Fitting an antibody to a TfoX N-terminal domain-containing protein

The site on this TfoX N-terminal domain-containing protein from Actinomycetes poses a mixed chemical problem. Nonpolar helix surfaces need covering, a proline-rich loop offers backbone groups for hydrogen bonding, and acidic residues lie near a tail rich in arginine and lysine. An antibody Fv has to accommodate them all at once.

Target sequence: MAYDEQLAARVRELVPPGTAETRMFGGLAFMVNTHMALSLSGDGLLVRVDDPEAAAARGAEEMRMGERVMTGFMRVPAAALATDDALAGWVGPAVAEAQATPPKVRKTPKTPRRPKGSDKNG

Starting Fv: VH: EVQLQQSGVELVRAGSSVKMSCKASGYTFNLPYMNWVKQRPGQGLEWIGYNHPLLGWEAYNEKFKGKTTLTVDKSSSTAYMQLRSLTSEDSAVYFCARYEPGEDNKIKMYWGQGTTLTVSS VL: DIQMTQIPSSLSASLGDRVSISCRASQDYDDMYNWYQQKPDGTIKLLIYFIDRLQSGVPSRFSGSGSGTDYSLTISNLEQEDIATYFCQQLTFNYWTFGGGTKLEIK

Here is the predicted structure of the unmutated complex.
């Protein structure tokens, strides 16, 4: 179960310094300020949004993960991500929203800023 | 693979303005997060700011607000820094630097060779 | 006001030596700490990122360590090409802060 590697490369040019990547559930999550700003799975994007109705008007779709409601996230299909401007229009606000959200303070294990082991050399 | 080529030496008069460039070469999608750094003779590195024209984002070190304007021309893959109201304290080497995350939490980091600015009275 | 205090400001050592350079951040942050090398001709490159991760193409005699506010760069088995000025950096979302630098000379 892969994610679109070309889409990931395009997202990497948009996310700010300090954004961490975490592989989970066959996808790729981009973590900002301890929060997931967006993730890739298949050919689309799951993005943090602050206004679901406005996002739906732009072509985003409701997303559920199993029985949990992903409050504050919506799925953007590949057709809506074709241009750099379209992608930036989804990624920028998602990163900004995650950055504005207070860091998690619960005892749930903190998502590591950088996963260990993937680039450790000598 | 990406290289940052900066414009040549600048000798300018106090009170004037200067605009220097940083051209990216290699295959690139955009000019993400182009940062600028100042180094006065015999001193350390001082961050000026960045801009990201596709996102419409920018940040400046407060010390350089009003002194600098950062712009990007995407069609030529060139970033620009304009300094205004020049004084002798602006005499320095100025670097552009590009930071972006890479695959597997690696970093892609590139530095230009620097542009030397000398401000004369 | 975020500051990085780097010591020493200069260092003289012999080929083959092991040396360490220290940085202290004014605020305790996560793993956003880098080290740079500036050669005598003025060129700058990244050596170590995220505290202890070696950048591609950098010799393994360079290593980073640290936690909290205290970070260090270690160079083992010094070579002639290591003559340079070294800078630490704390990188946050919208701000870069550099240490004052350490000029390394080989005697």
């Amino acid at each position: 179960m892969a994610y679109d590697e070309q889409l990931a490369a395009r997202v990497r040019e948009l996310v700010p310094p300090g954004t961490a990547e975490t592989r989970m559930f066959g996808g790729l999550a981009f973590m900002v300020n301890t929060h997931m700003a967006l993730s890739l799975s298949g050919d689309g994007l799951l993005v943090r949004v602050d206004d679901p109705e406005a996002a739906a008007a732009r072509g985003a779709e409701e997303m559920r993960m199993g029985e949990r409601v992903m409050t504050g996230f919506m799925r953007v299909p590949a057709a809506a991500l074709a241009t750099d401007d379209a992608l930036a229009g989804w990624v920028g606000p998602a990163v900004a929203e995650a950055q504005a959200t207070p860091p998690k303070v619960r005892k749930t294990p903190k998502t590591p800023r950088r996963p260990k082991g993937s680039d450790k050399n000598g | 693979e990406v290289q940052l080529q900066q414009s040549g030496v600048e000798l300018v008069r106090a009170g004037s303005s200067v605009k220097m460039s940083c051209k990216a070469s290699g295959y690139t999608f955009n000019l993400p997060y182009m940062n600028w750094v100042k180094q006065r003779p015999g001193q350390g590195l001082e961050w000026i700011g960045y801009n990201h024209p596709l996102l419409g984002w920018e940040a400046y070190n407060e010390k350089f607000k009003g002194k600098t304007t950062l712009t990007v021309d995407k069609s030529s893959s060139t970033a620009y820094m304009q300094l205004r109201s020049l004084t002798s304290e602006d005499s320095a080497v100025y670097f552009c630097a590009r930071y972006e995350p890479g695959e597997d939490n690696k970093i892609k980091m590139y530095w230009g060779q620097g542009t030397t600015l000398t401000v004369s009275s | 006001d975020i500051q990085m205090t780097q010591i020493p400001s200069s260092l003289s050592a012999s080929l083959g030596d092991r040396v360490s350079i220290s940085c202290r951040a004014s605020q305790d942050y996560d793993d956003m700490y880098n080290w740079y090398q500036q050669k005598p001709d003025g060129t700058i490159k990244l050596l170590i990122y995220f505290i202890d991760r070696l950048q591609s193409g950098v010799p393994s005699r360079f290593s980073g360590s640290g936690s909290g506010t205290d970070y260090s760069l270690t160079i083992s088995n010094l070579e002639q090409e290591d003559i340079a000025t070294y800078f630490c950096q704390q990188l946050t979302f919208n701000y870069w802060t550099f240490g004052g630098g350490t000029k390394l000379e080989i005697k």

All structures and outcomes here come from computer modelling, with nothing measured. Antibody residues are marked HC (heavy chain) or LC (light chain) and numbered sequentially along each chain; unmarked residues belong to the target. Each trial alters the best design so far, called the reference, and is compared with it. Its replacements are kept only if it becomes the new reference.

What happens when HC Y33H in CDR-H1 is combined with LC F50L, D52S and R53P in CDR-L2? The variant ranks worse, and its position on the target is uncertain. In the reference, HC Y33 rests on P17, LC F50 lies against R114, and LC R53 hydrogen-bonds to the backbone of R114 and P115. Proline cannot donate those bonds, which may contribute to the loss.

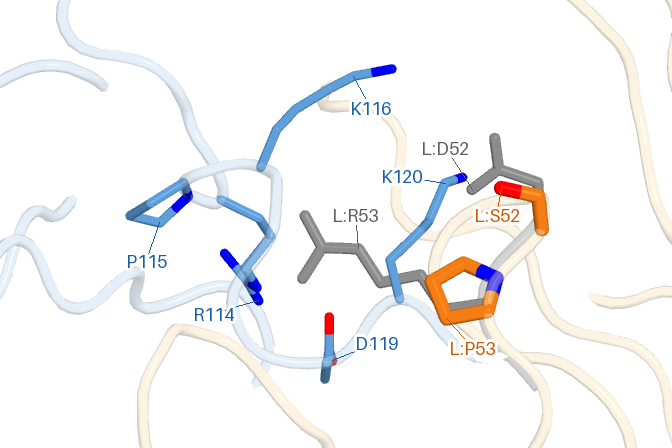
LC R53P and D52S, laid onto the earlier pose near R114, P115 and D119, with old side chains gray, new ones orange and target residues blue. Here and below, any dashes link polar atoms that lie close in one sampled model; the description keeps to bonds found in a majority of the models.

How do HC F29Y, Y33W and L55R fare together with LC D31E? They are predicted to weaken binding greatly, leaving no reliable pose. HC L55, in CDR-H2, normally covers L14 and A88, a nonpolar patch that would seem to suit arginine poorly. However, the residues meeting R10, P17 and R113 change too, so the cause stays open.

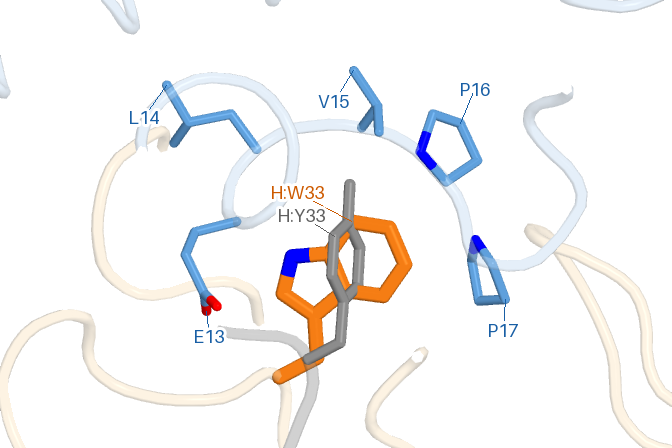
HC Y33W beside the target stretch from E13 to P17.

What follows from HC F29I in CDR-H1 with LC L91T in CDR-L3? The pair ranks far worse and cannot be placed with confidence. HC F29 lies against R10, E13 and D84, while LC L91 touches P17. Both new side chains are smaller and branch near the backbone, so they may cover less of those surfaces.

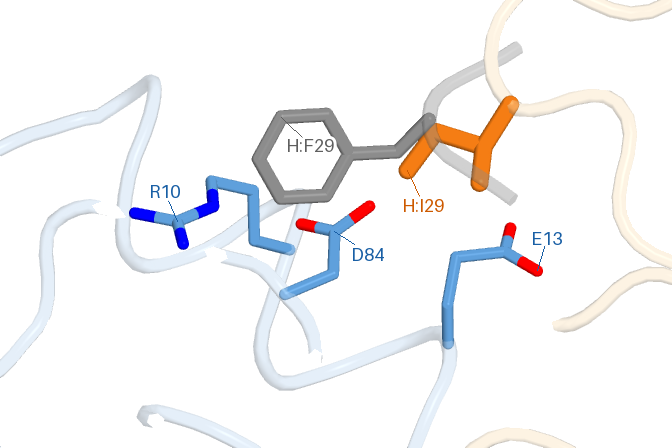
HC F29I with target residues R10, E13 and D84.

What does LC M32F do alone in CDR-L1? It is predicted to be very harmful, and no dependable binding position emerges. The methionine sits against G18, where the target presents only backbone. A flexible chain can adapt to such a close approach, whereas a rigid ring may not fit.

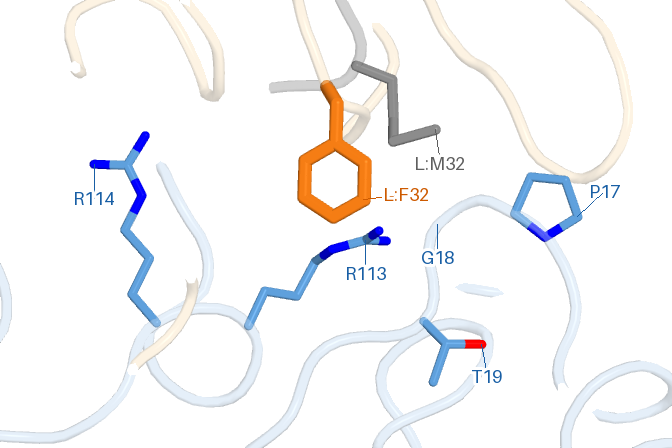
LC M32F near P17, G18 and T19.

What is the effect of HC N30D and Y33F, both in CDR-H1? They are predicted to impair binding, and the pose becomes uncertain. HC N30 grazes D84, so aspartate could bring like charges together. Phenylalanine keeps the ring that meets P17 but removes its hydroxyl. Either change could be responsible.

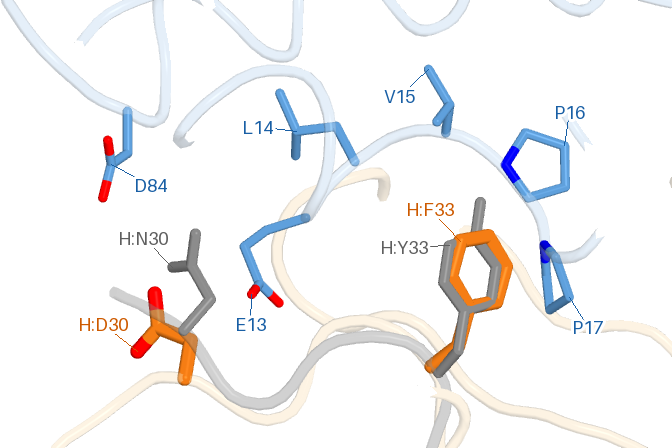
HC Y33F and N30D with E13 to P17 and D84.

Where do HC H52Y, L54K and N105Y lead when joined by LC D30I? The design ranks far worse, with no trustworthy pose. In the reference, HC L54 covers L14 and A88, HC N105 in CDR-H3 bonds to the E21 backbone, and LC D30 forms a salt bridge with R113. The replacements alter the chemistry of all these contacts, and their effects cannot be separated.

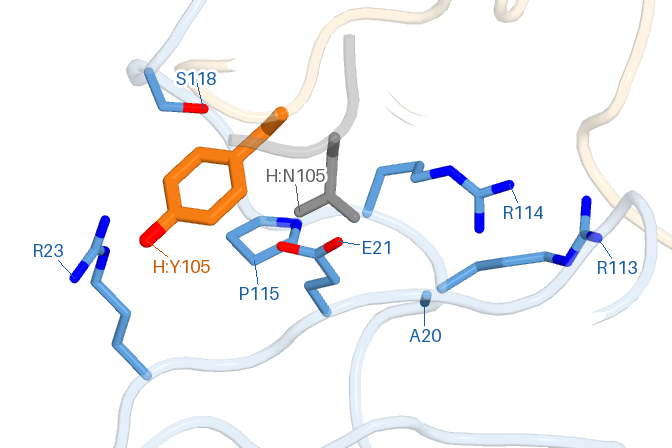
HC N105Y laid onto the earlier pose near E21, R23 and P115.

How does the complex respond to HC P101K in CDR-H3? This replacement is predicted to strengthen binding greatly, and the variant becomes the reference. Proline touches only V15. Lysine runs along R12, V15 and P17 and hydrogen-bonds to the backbone of P17 and T19. Its long carbon chain and charged tip appear well matched to a loop offering both nonpolar surface and carbonyl oxygens. The pose shifts, bringing HC R98 into a salt bridge with E13 and taking HC Y33 off P17.

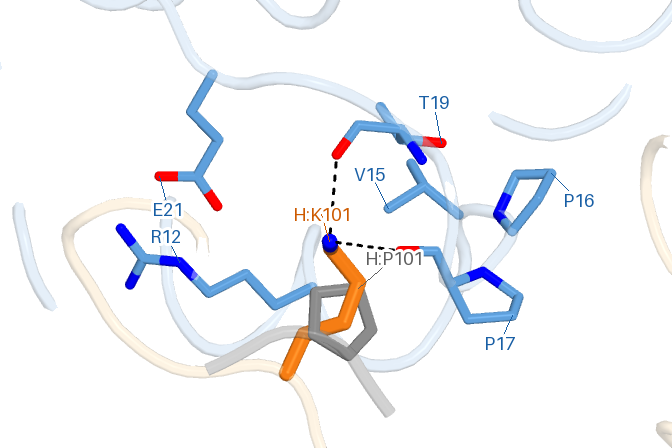
HC P101K, with the old binder laid onto the new pose, among R12, V15, P17, T19 and E21.

What comes of pairing HC P32G in CDR-H1 with LC F93E in CDR-L3? Binding is predicted to diminish sharply. LC F93 lies against P16, V95 and Q99. Glutamate keeps P16 and gains V32 and a bond to the N33 backbone, but leaves V95 and Q99, while HC L54 slips off L14. The new glycine only brushes E13. Lost nonpolar contact or a looser CDR-H1 could explain the decline.

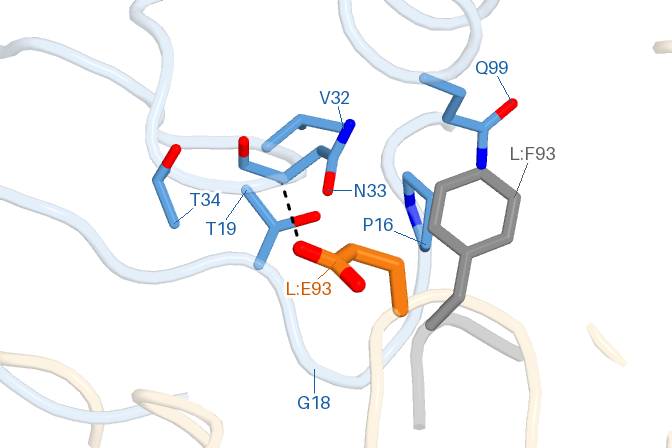
LC F93E near P16, V32, N33 and Q99.

What about LC D30F in CDR-L1 with LC T92L in CDR-L3? Together they are predicted to improve binding, and both enter the reference. Their own contacts explain little: position 30 trades a faint touch on T34 for faint touches on K110 and R113, and position 92 loses its slight contact with Q99. The benefit may come from the shifted pose, in which HC Y33 bonds to the L14 backbone, HC P32 meets E13, and HC E100 no longer lies near the like charge of E13.

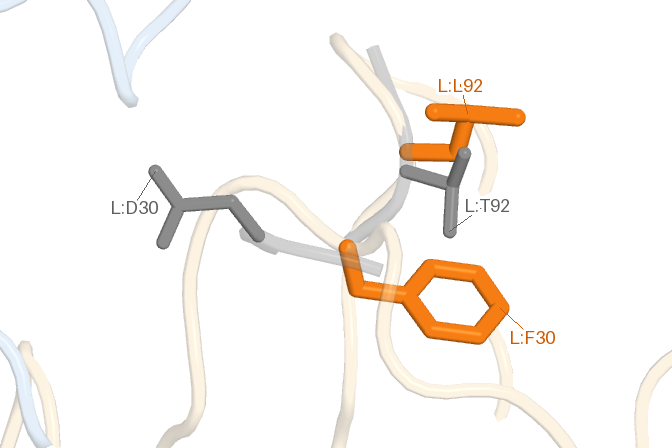
LC D30F and T92L, with the old binder laid onto the new pose and no target residue close enough to draw.

How does LC D31Q, in CDR-L1, compare? It ranks far worse. The aspartate's backbone hydrogen-bonds to R113, whereas glutamine makes no lasting target contact. HC P32 also leaves E13 and HC N105 loses its close fit against E21, although HC K101 gains a salt bridge there. A short acidic side chain may help hold this loop beside the basic tail.

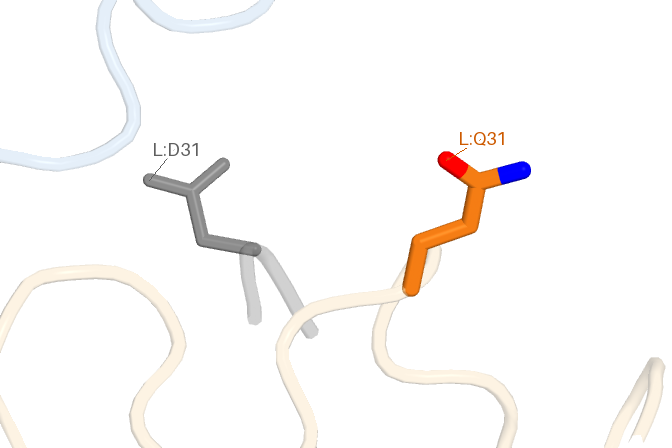
LC D31Q, with the old binder laid onto the new pose and no target residue within drawing range.

What results from HC N105R with LC F30E? The combination is predicted to weaken binding severely, and its placement is unreliable. HC N105 nestles against E21 and bonds to its backbone, an arrangement that the much longer arginine may be unable to copy despite its complementary charge. LC F30 only skims K110 and R113, but its replacement could matter too.

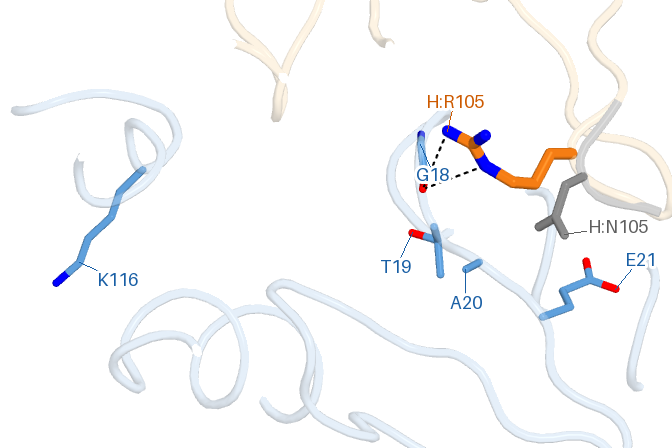
HC N105R beside G18 to E21 and K116.

How do the conservative replacements HC D104E and LC F93Y turn out? They are predicted to be harmful. In CDR-H3, position 104 is marginal either way, grazing E21 and R23 before and only E21 afterward. Tyrosine at LC 93 hydrogen-bonds to N33 but gives up the phenylalanine's contacts with P16 and Q99, and LC M32 leaves P17. The new bond may not repay the lost packing.

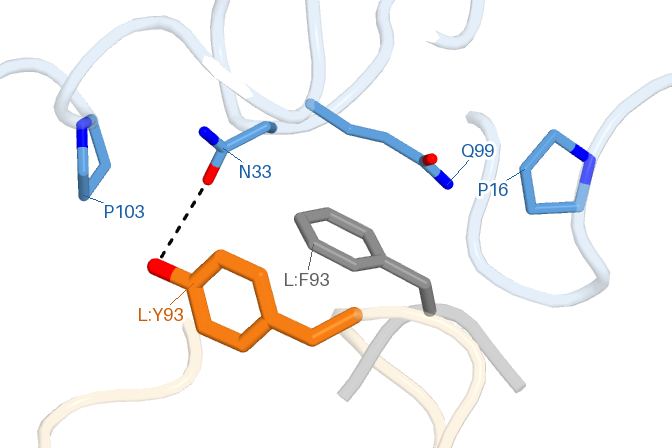
LC F93Y with P16, N33, Q99 and P103.

What happens with HC Y27R and L54R plus LC M32K and F50Q? This set ranks far worse, and no convincing pose is found. HC Y27 has no stable target contact, but HC L54 lies against L14, D84, D85 and A88, LC M32 against P17, and LC F50 against G18. Putting charged or polar groups at these largely nonpolar contacts is a plausible cause.

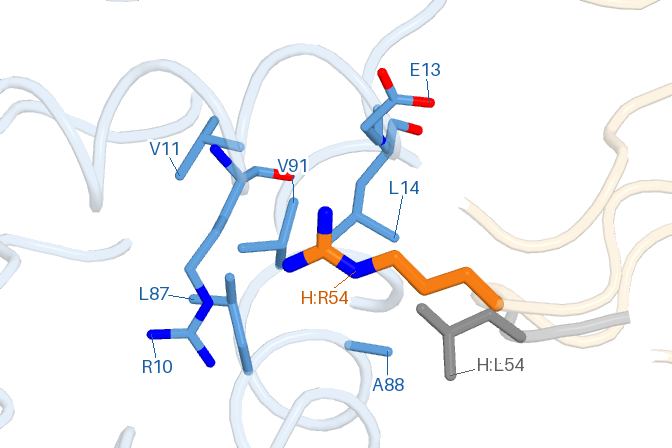
HC L54R laid onto the earlier pose near E13, L14 and A88.

What do HC L54W in CDR-H2 and HC G102H in CDR-H3 bring? They are predicted to diminish binding. Tryptophan keeps the leucine's contacts with L14 and D84 but loses D85 and A88. The glycine's backbone bond to R12 disappears, and histidine merely grazes R12 and E21. Extra bulk at either position may prevent a close approach.

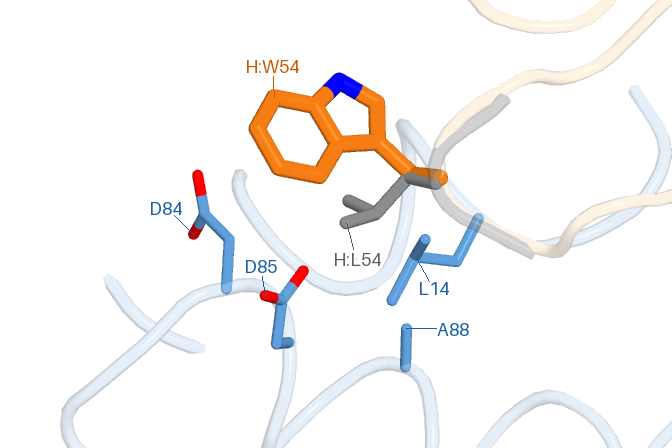
HC L54W beside L14, D84, D85 and A88.

How does the design respond to HC P32S, Y33W and L54P with LC F93Q? The set is predicted to boost binding and becomes the reference. Tryptophan keeps the tyrosine's contacts with V15 and P16, adds P17, and bonds to the backbone of V15 instead of L14. LC Q93 gives up P16 and N33 but bonds to the Q99 backbone. HC S32 and P54 touch the target more lightly than their predecessors, while HC H52 now bonds to the L14 backbone and HC L55 reaches G92. No single replacement can take the credit, and since HC Y33W also appears in an earlier losing set, its value may depend on its surroundings.

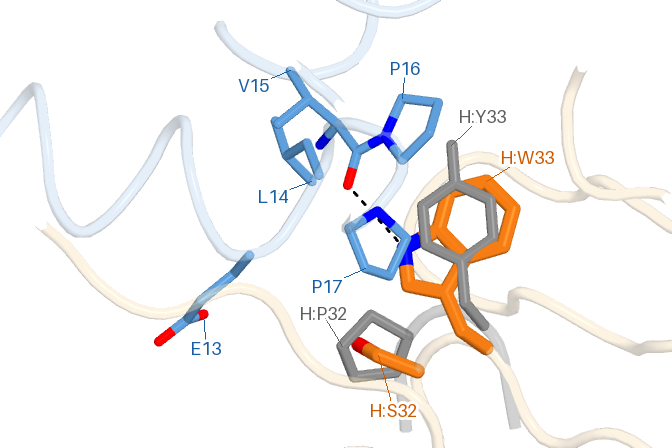
HC Y33W and P32S along the target stretch from E13 to P17.

What is the outcome of HC W33Y, W57K and K101Q with LC F30Y? They are predicted to impair binding greatly. HC W57, in CDR-H2, covers G92, V95 and A96, whereas lysine just reaches A96. HC Q101 keeps the bond to the T19 backbone, but reduces the lysine's salt bridge with E21 to a hydrogen bond and loses P17 and target F30. HC Y33 lacks the bond to V15. A new bond from LC Y30 to the K104 backbone apparently cannot offset these losses.

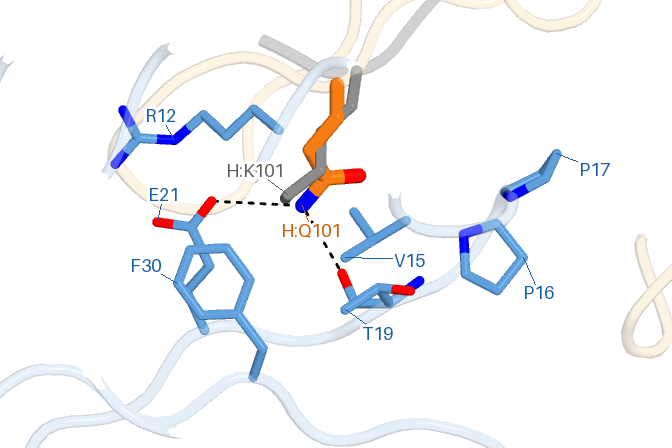
HC K101Q among R12, V15, P17, T19, E21 and target F30.

The best design overall carries HC P32S, Y33W, L54P and P101K with LC D30F, T92L and F93Q. It ranks far better than the start, and its interface is modelled with confidence.

Final Fv: VH: EVQLQQSGVELVRAGSSVKMSCKASGYTFNLSWMNWVKQRPGQGLEWIGYNHPPLGWEAYNEKFKGKTTLTVDKSSSTAYMQLRSLTSEDSAVYFCARYEKGEDNKIKMYWGQGTTLTVSS VL: DIQMTQIPSSLSASLGDRVSISCRASQDYFDMYNWYQQKPDGTIKLLIYFIDRLQSGVPSRFSGSGSGTDYSLTISNLEQEDIATYFCQQLLQNYWTFGGGTKLEIK

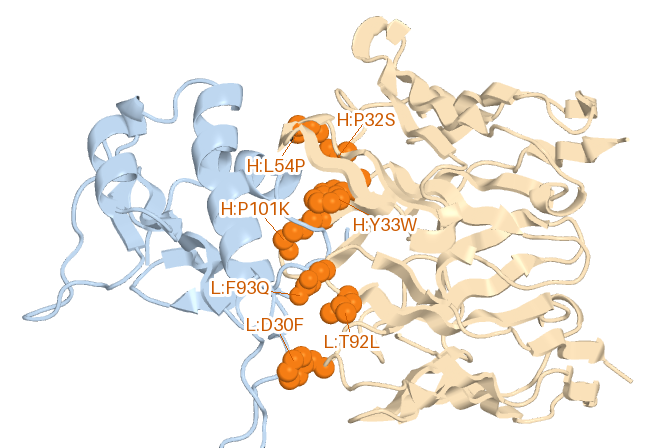
The final complex, with the target pale blue, the binder pale orange and side chains that differ from the start as orange spheres.

The predictions favor a binder that grips the stretch from L14 to E21 through both packing and backbone hydrogen bonds. The clearest gain is lysine at HC 101, long enough to lie along the loop and pair with E21. In the best model, an aromatic donor at HC 33 spans V15 to P17, with HC H52 and N105 bonding to the backbone on either side. Nonpolar HC L55 and W57 cover the helix from A88 to A96, and LC Q93 bonds to Q99. Acidic LC D28, D31 and D52 meet the tail's R106, R114 and R113, respectively.

The predictions argue most directly against a rigid ring at LC 32 and against exchanging LC D31 for glutamine. With less certainty, because these replacements come in groups, they also disfavor positive charge at HC 54, 55 and 57 and bulkier residues at HC 102 and 105.